Biochemist: What is the target, and where is the binder meant to sit?

Structural biologist: It is RPABC3 from Agaricomycetes fungi, a subunit shared by RNA polymerases I, II and III. An 88-residue minibinder lies along one of its exposed strands and the surrounding loops. All structures and binding effects here are computational predictions, with no experimental measurements behind them.

Biochemist: The target sequence is MASNSSNVIFDDIFTISDIDKEGKKFDRVSRLYAHSKNYDMDLTLDYNVELYPLQQDQSFALALASSLARGPPTAGGDDDKDNDVWRPDGKGRRGLEEDYEYVMYGKVYRFDGGAAEIVTAYASFGGLLMSLTGSFRHMTGIVLGDPVYILLRK

The starting binder, our first parent sequence, is DDDGEPRTAYVNLIYLKEGKIVIQSDEFEARSRREAVRQAEAYLARQFEIPSYESYEDIADALRERGLTVEKTVAEYEGSYFVEFLIR

Co-folded model of the target and the binder:
């Protein structure tokens, strides 16, 4: 698989067990609950269901990335790190988002270690929340306070 | 002019093109719905390098000149403001 670019910090395939089982956040947003195929991870994720419909029992590929760039990050580069977002007018850089259907930019805001073996990372994508729970050995690239992209495709 | 308690606000720029959905976002504080909308409109203008405007309609007009349309939606949920701009 060519998915091992240095900017992809996690990827797996998730199957949705429930959508909105604890109620709906608001009209355009649903919360999915899913479990992963390869790494035994549990996911909750808020997403724009009006634009990207998903259903119970559906599977989707999920990646977390530190940057949309395909190659190694340019550490300490120019001031356009925050401008590395794809743009519809063609002015943004094309990268990992070309392989996916639904992309959100956000930030890791909490990382719970608990007993150290099973951990939970939390991210917010403009107020749409993610939790990802599982073995820390598959989550070592997720850092509290860092920006993060989430990329989905069916 | 806005004297409420500060609350978290989010701006989401939702780009729709070529079958892809890309959402760029930011977070700030606002003391009212009106302030949240004003700050989100300023964020939109900055992202598209629109240097001056008198109203949201000026921003929308500038985007239209670039071949883009924008739809604004505002919501409040759990004490936060969400301002979305759907751009295609």
């Amino acid at each position: 698989m060519a998915s091992n670019s240095s900017n992809v910090i996690f990827d797996d395939i998730f199957t949705i067990s429930d959508i909105d089982k604890e109620g709906k956040k608001f009209d355009r947003v649903s919360r999915l609950y899913a479990h992963s195929k390869n790494y035994d991870m549990d996911l909750t994720l808020d997403y724009n269901v009006e634009l990207y419909p998903l259903q119970q029992d559906q599977s989707f590929a999920l990646a977390l990335a530190s940057s949309l760039a395909r190659g190694p990050p340019t550490a300490g580069g120019d001031d356009d790190k925050d401008n590395d977002v794809w743009r519809p007018d063609g002015k943004g850089r094309r990268g990992l988002e070309e392989d996916y259907e639904y992309v959100m930019y956000g930030k890791v805001y909490r990382f719970d270690g608990g007993a150290a073996e099973i951990v939970t990372a939390y991210a917010s994508f403009g107020g749409l929340l993610m939790s990802l729970t599982g073995s820390f050995r598959h989550m070592t690239g997720i850092v509290l306070g860092d920006p993060v992209y989430i990329l989905l495709r069916k | 002019d806005d004297d409420g308690e500060p609350r978290t606000a989010y701006v989401n720029l939702i780009y729709l093109k070529e079958g892809k959905i890309v959402i760029q976002s930011d977070e700030f504080e606002a003391r009212s719905r009106r302030e949240a909308v004003r700050q989100a409109e300023a964020y939109l203008a900055r992202q598209f390098e629109i240097p001056s405007y008198e109203s949201y309609e000026d921003i929308a007009d500038a985007l239209r000149e670039r071949g883009l349309t924008v739809e604004k939606t505002v919501a409040e949920y759990e004490g936060s403001y969400f301002v979305e701009f759907l751009i295609r």

How do they meet?

Structural biologist: The binder's second strand pairs with the target's strand at E101 to Y105. Around it lie the target's L51, W86, P88 and G126, and a loop carrying K25, F26 and R28.

Biochemist: What does the first trial, E71K in the binder's third strand, do?

Structural biologist: It is predicted to be neutral. Neither glutamate nor lysine holds a steady contact with the target, which probably explains why reversing the charge matters so little. The parent sequence stays.

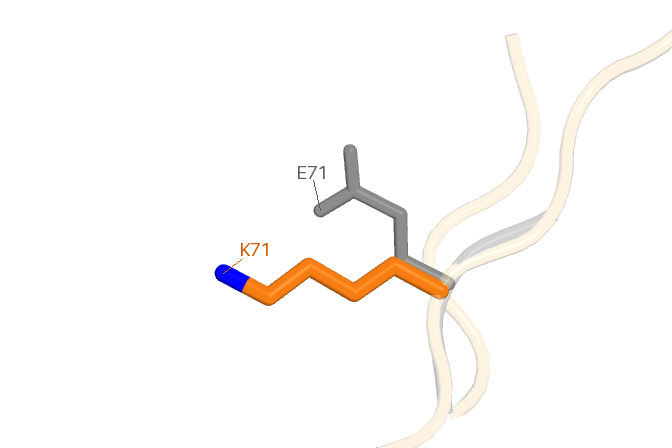
E71K has no target residue close enough to draw; close-ups show the old side chain in gray, the new in orange and target residues in blue. These views use one predicted model apiece and draw its polar contacts as dashes; the discussion ignores those that don't recur across predictions.

Biochemist: And V22F, in the pairing strand?

Structural biologist: Computed binding holds level. Valine rests against the target's W86 and V103, and phenylalanine also reaches its L68 and Y149. The ring fits, but the extra reach brings no evident gain, so valine stays.

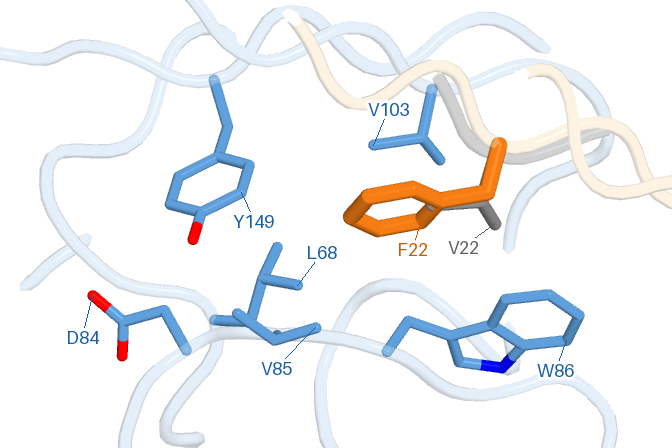
V22F with target residues L68, W86, V103 and Y149.

Biochemist: What about Y10Q, Y15R and L16K in the first strand, with E84R in the fourth?

Structural biologist: Predicted binding is much weaker. Q10 and R15 gain backbone hydrogen bonds, but lose packing on the target's G127 and P88 respectively. K16 gives up the leucine's contact with target L51. Binder E84 had a salt bridge to target R28; arginine finds target E50 instead but puts a positive charge beside R28. Lost packing and repulsion may both contribute, and the set is dropped.

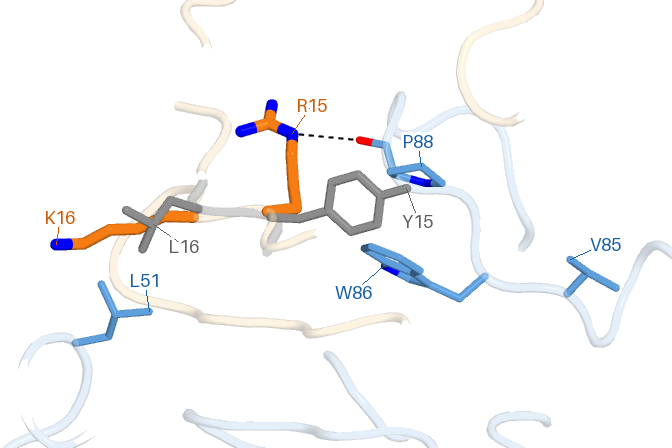
Y15R and L16K with target residues L51, W86 and P88.

Biochemist: How does I23F, in the pairing strand, fare?

Structural biologist: It comes out about even in the prediction. Phenylalanine keeps the isoleucine's contacts with target Y102 and M104 and adds L128. However, its backbone bond to target Y105 disappears, as do the hydrogen bonds from binder S25. Gains and losses may cancel, and isoleucine stays.

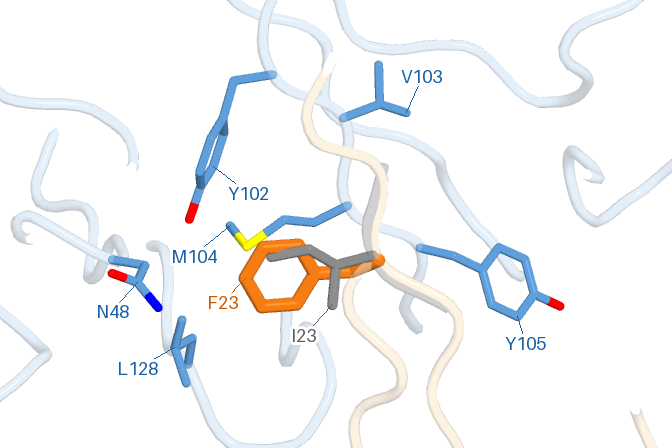
I23F with target residues Y102, M104, Y105 and L128.

Biochemist: And K17R, in the first strand?

Structural biologist: That mutation is predicted to be neutral. Both long side chains lie against the target's W86 and P88. Arginine lacks the lysine's hydrogen bond to the P88 backbone, which suggests that bond is dispensable. The parent sequence is unchanged.

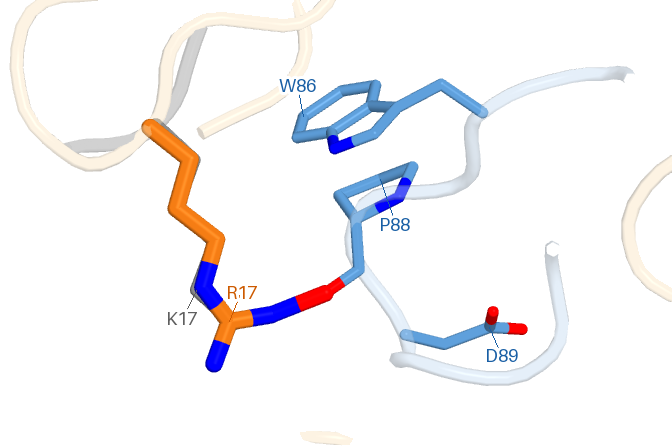
K17R with target residues W86, P88 and D89.

Biochemist: What happens with Y15M, S25I, Y77E and F82N together?

Structural biologist: Computed binding goes down sharply. M15 still touches the target's W86 and P88, but isoleucine cannot make the serine's side-chain hydrogen bonds to the backbone of target Y105 and G126, and rests on F125 and G126 instead. Binder Y77 and F82, in the third and fourth strands, both covered target F26; E77 only grazes it and N82 has no lasting contact. Either loss could be costly, and this trial cannot separate them. None is kept.

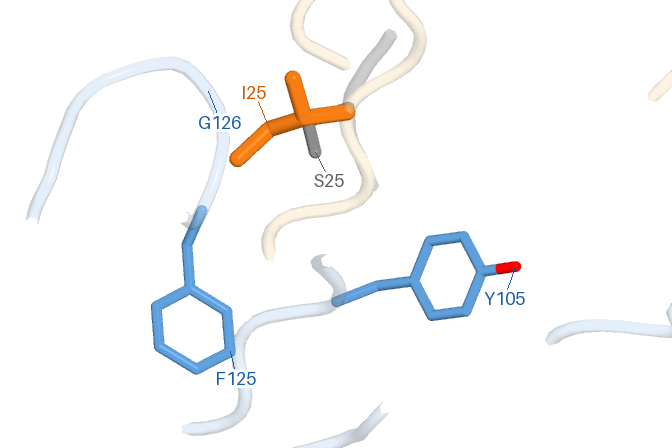
S25I with target residues Y105, F125 and G126.

Biochemist: And V22P and I23V, with F48Y in the helix and Y77H?

Structural biologist: The combination is predicted to be strongly deleterious. P22 loses contact with target V103, while V23 loses Y102 and the backbone bond to Y105. H77 keeps the tyrosine's partners, and Y48 settles against target P88. Proline fits poorly in a strand, so distorted pairing is plausible, though not isolated here. The parent sequence stands.

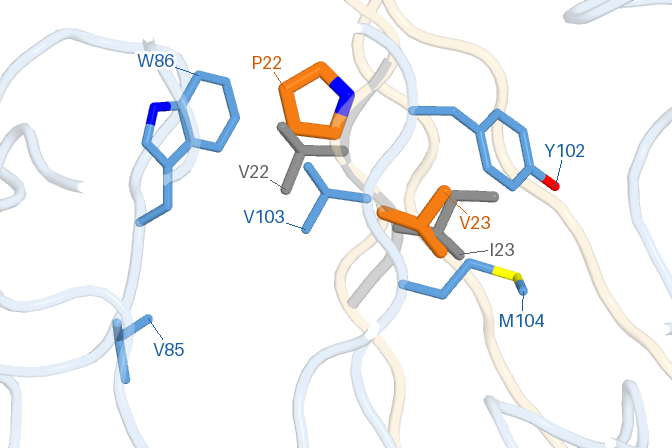
I23V and V22P with target residues W86, Y102, V103 and M104.

Biochemist: What does Y77W do alone?

Structural biologist: Predicted binding is essentially unchanged. Tryptophan lies against the target's K25 and F26, as tyrosine does, and adds a hydrogen bond to the K25 backbone. Either ring seems adequate, and tyrosine stays.

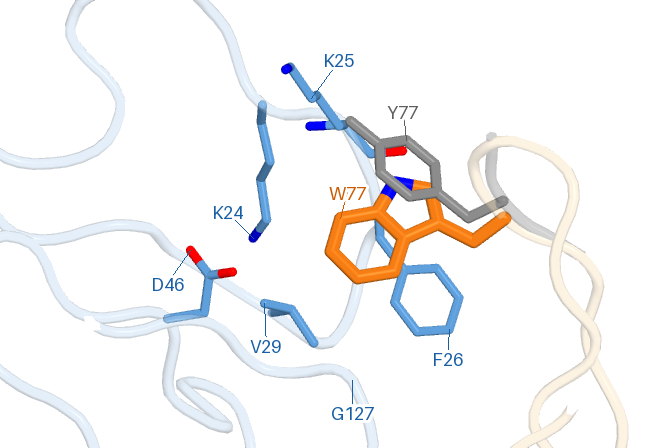
Y77W with target residues K24, K25, F26 and G127.

Biochemist: What about Q24L, in the pairing strand?

Structural biologist: It comes out ahead in the prediction and becomes the parent sequence. Glutamine touched target V85, whereas leucine only brushes W86 and Y105. Elsewhere, binder F48 settles on target P88 and binder E49 forms a salt bridge with target R87, while binder K17 loses its packing on P88. A nonpolar side chain may suit these aromatic surroundings, but the contacts do not fully explain the gain: the F48 and E49 contacts also appear in much weaker designs.

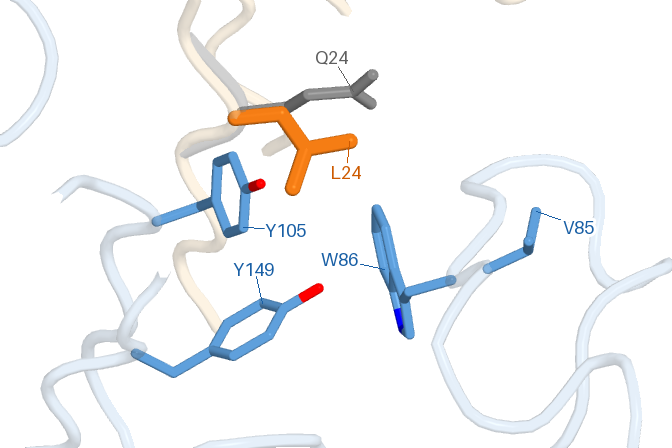
Q24L with target residues V85, W86, Y105 and Y149.

Biochemist: On that background, what do Y15V, I21V, I23M and F82Y do?

Structural biologist: Predicted binding is stronger, and all four enter the parent sequence. V15 keeps the target's W86 and P88, and V21 keeps L51 and Y102 while losing Y52. M23 trades Y102 for F125, with its backbone pairing intact. Y82 rests on target F26, where the parent's phenylalanine touched G127. Binder L13 and L24 now pack against target P88, and L24 against Y105 too. The surfaces may nest more closely, but no single mutation can take the credit.

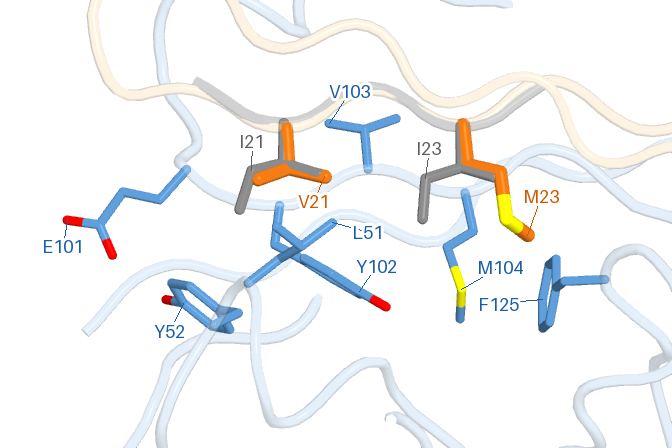
I21V and I23M with target residues L51, Y52, Y102, M104 and F125.

Biochemist: And V15F, V21M, F48I and E49I?

Structural biologist: That set comes out behind in the prediction and is discarded. F15 and M21 keep the valines' partners. I48 only skims target P88, where phenylalanine lay against P88 and D89, and I49 loses the glutamate's salt bridges to target R87 and K91. Binder L13 also leaves P88, and binder K20 loses contacts. A looser hold on the P88 loop is one possible cause.

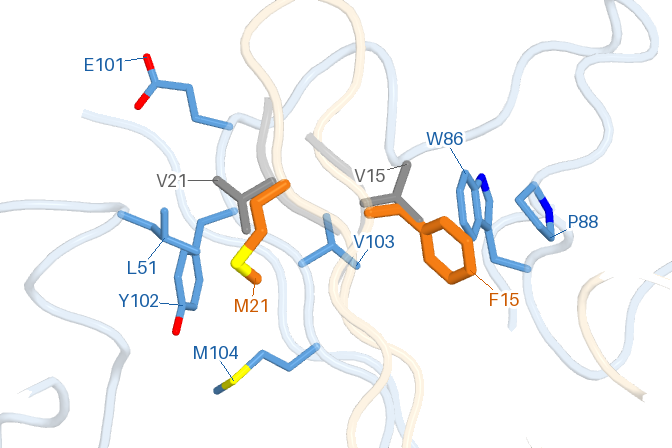
V21M and V15F with target residues L51, W86, P88 and Y102.

Biochemist: How about L16M, in the first strand?

Structural biologist: Computed binding stays about the same. Methionine takes over the leucine's contact with target L51, one nonpolar side chain standing in for another. Leucine is retained.

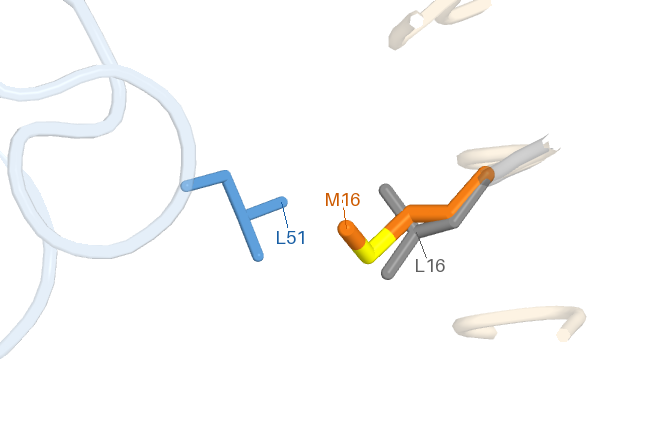
L16M with target residue L51.

Biochemist: And V21Y?

Structural biologist: It is predicted to be neutral, so valine stays. Tyrosine keeps the target's L51 and Y102 and reaches N48, while binder I14 loses L51. The backbone bonds to target E101 and V103 persist, so the strand appears to accommodate a ring here.

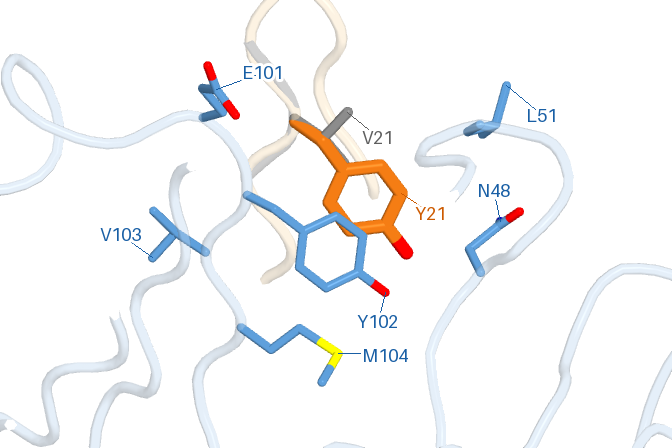
V21Y with target residues N48, L51, E101, Y102 and V103.

Biochemist: What does E49Y, in the loop after the helix, do?

Structural biologist: It draws level in the prediction and is not kept. Glutamate bridges to the target's R87 and K91 but also sits near the negatively charged D89. Tyrosine gives up both attraction and repulsion and leans on R87. Those salt bridges therefore seem replaceable.

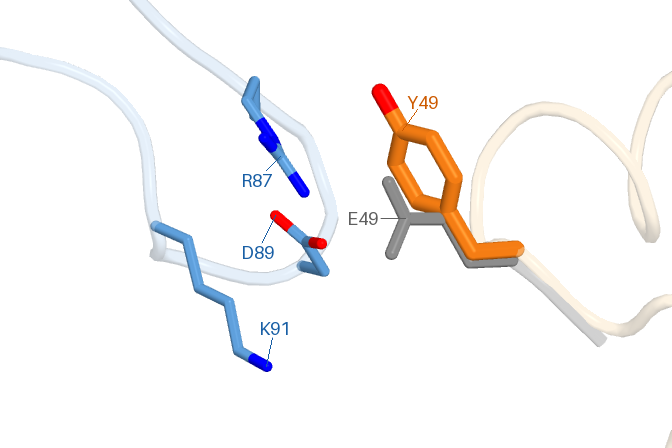
E49Y with target residues R87, D89 and K91.

Biochemist: And L16N?

Structural biologist: Predicted binding hardly moves, and leucine stays. The smaller, polar asparagine makes only glancing contact with target L51, so this packing seems to contribute little. That cautions against blaming the earlier L16K set on losing L51 alone.

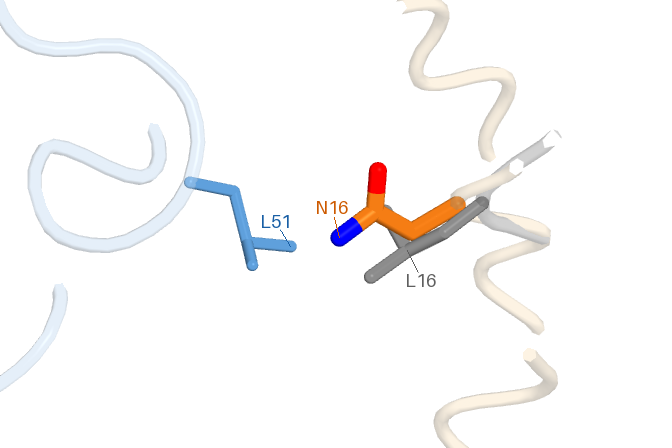
L16N with target residue L51.

Biochemist: What about L86E, in the fourth strand?

Structural biologist: The mutation is predicted to be neutral and is left out. Leucine scarcely reaches target L51, while glutamate forms a salt bridge with target R28. Binder E84 already pairs with that arginine, so another acid may add little.

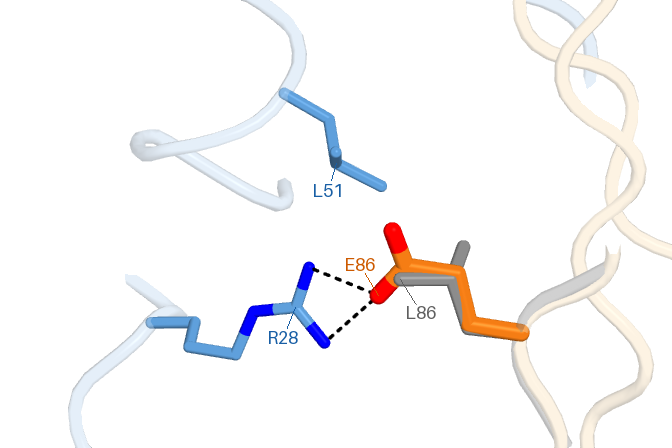
L86E with target residues R28 and L51.

Biochemist: And V21S?

Structural biologist: Computed binding is again about the same, and valine remains. Serine loses the packing on target L51 and Y102 but keeps the backbone bonds to E101 and V103. With tyrosine also tolerated, the backbone seems to matter more here than the side chain.

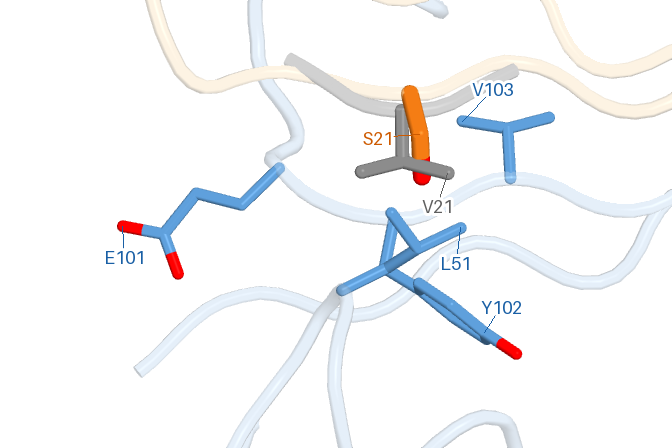
V21S with target residues L51, E101, Y102 and V103.

Biochemist: Which design is best overall?

Structural biologist: The one carrying Y15V, I21V, I23M, Q24L and F82Y. Its predicted binding is much stronger than the starting binder's, and its interface is modelled with confidence.

Its sequence is DDDGEPRTAYVNLIVLKEGKVVMLSDEFEARSRREAVRQAEAYLARQFEIPSYESYEDIADALRERGLTVEKTVAEYEGSYYVEFLIR

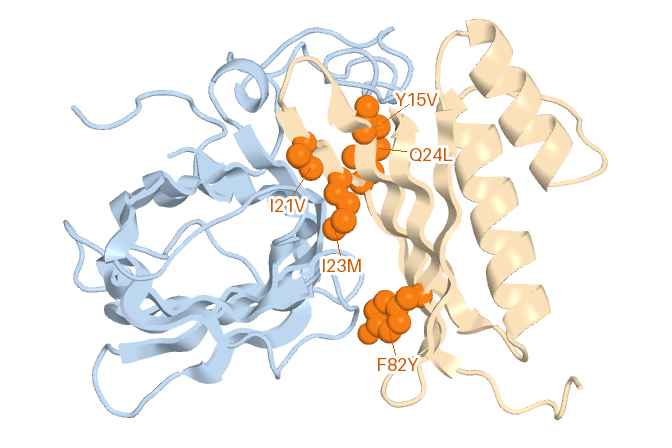
The final complex, with the target in pale blue, the binder in pale orange and side chains that differ from the start as orange spheres.

Biochemist: So what does this target want from a binder?

Structural biologist: The predictions favor an unbroken strand at binder positions 21 to 25, paired with target E101, V103 and Y105. Position 21 accepts varied side chains, while 22 and 23 suit nonpolar ones, against target W86, V103 and M104. Leucine at 24 is the only mutation predicted to be beneficial on its own, and it ends up against target W86, P88 and Y105.

Around that strand, the favored design has nonpolar binder residues at 13, 15 and 48 on target P88, serine at 25 bonding to the target backbone, aromatic rings at 77 and 82 by target K25 and F26, and an acid at 84 facing target R28. Binder positions 16, 17, 49, 71 and 86 tolerate the single mutations tried, and extra bulk or another salt bridge alone brings no predicted gain.

The predictions argue against proline in the pairing strand, a positive charge beside target R28, removing the S25 hydroxyl, and stripping the rings from 48, 77 and 82, although each warning comes from mutations made in combination.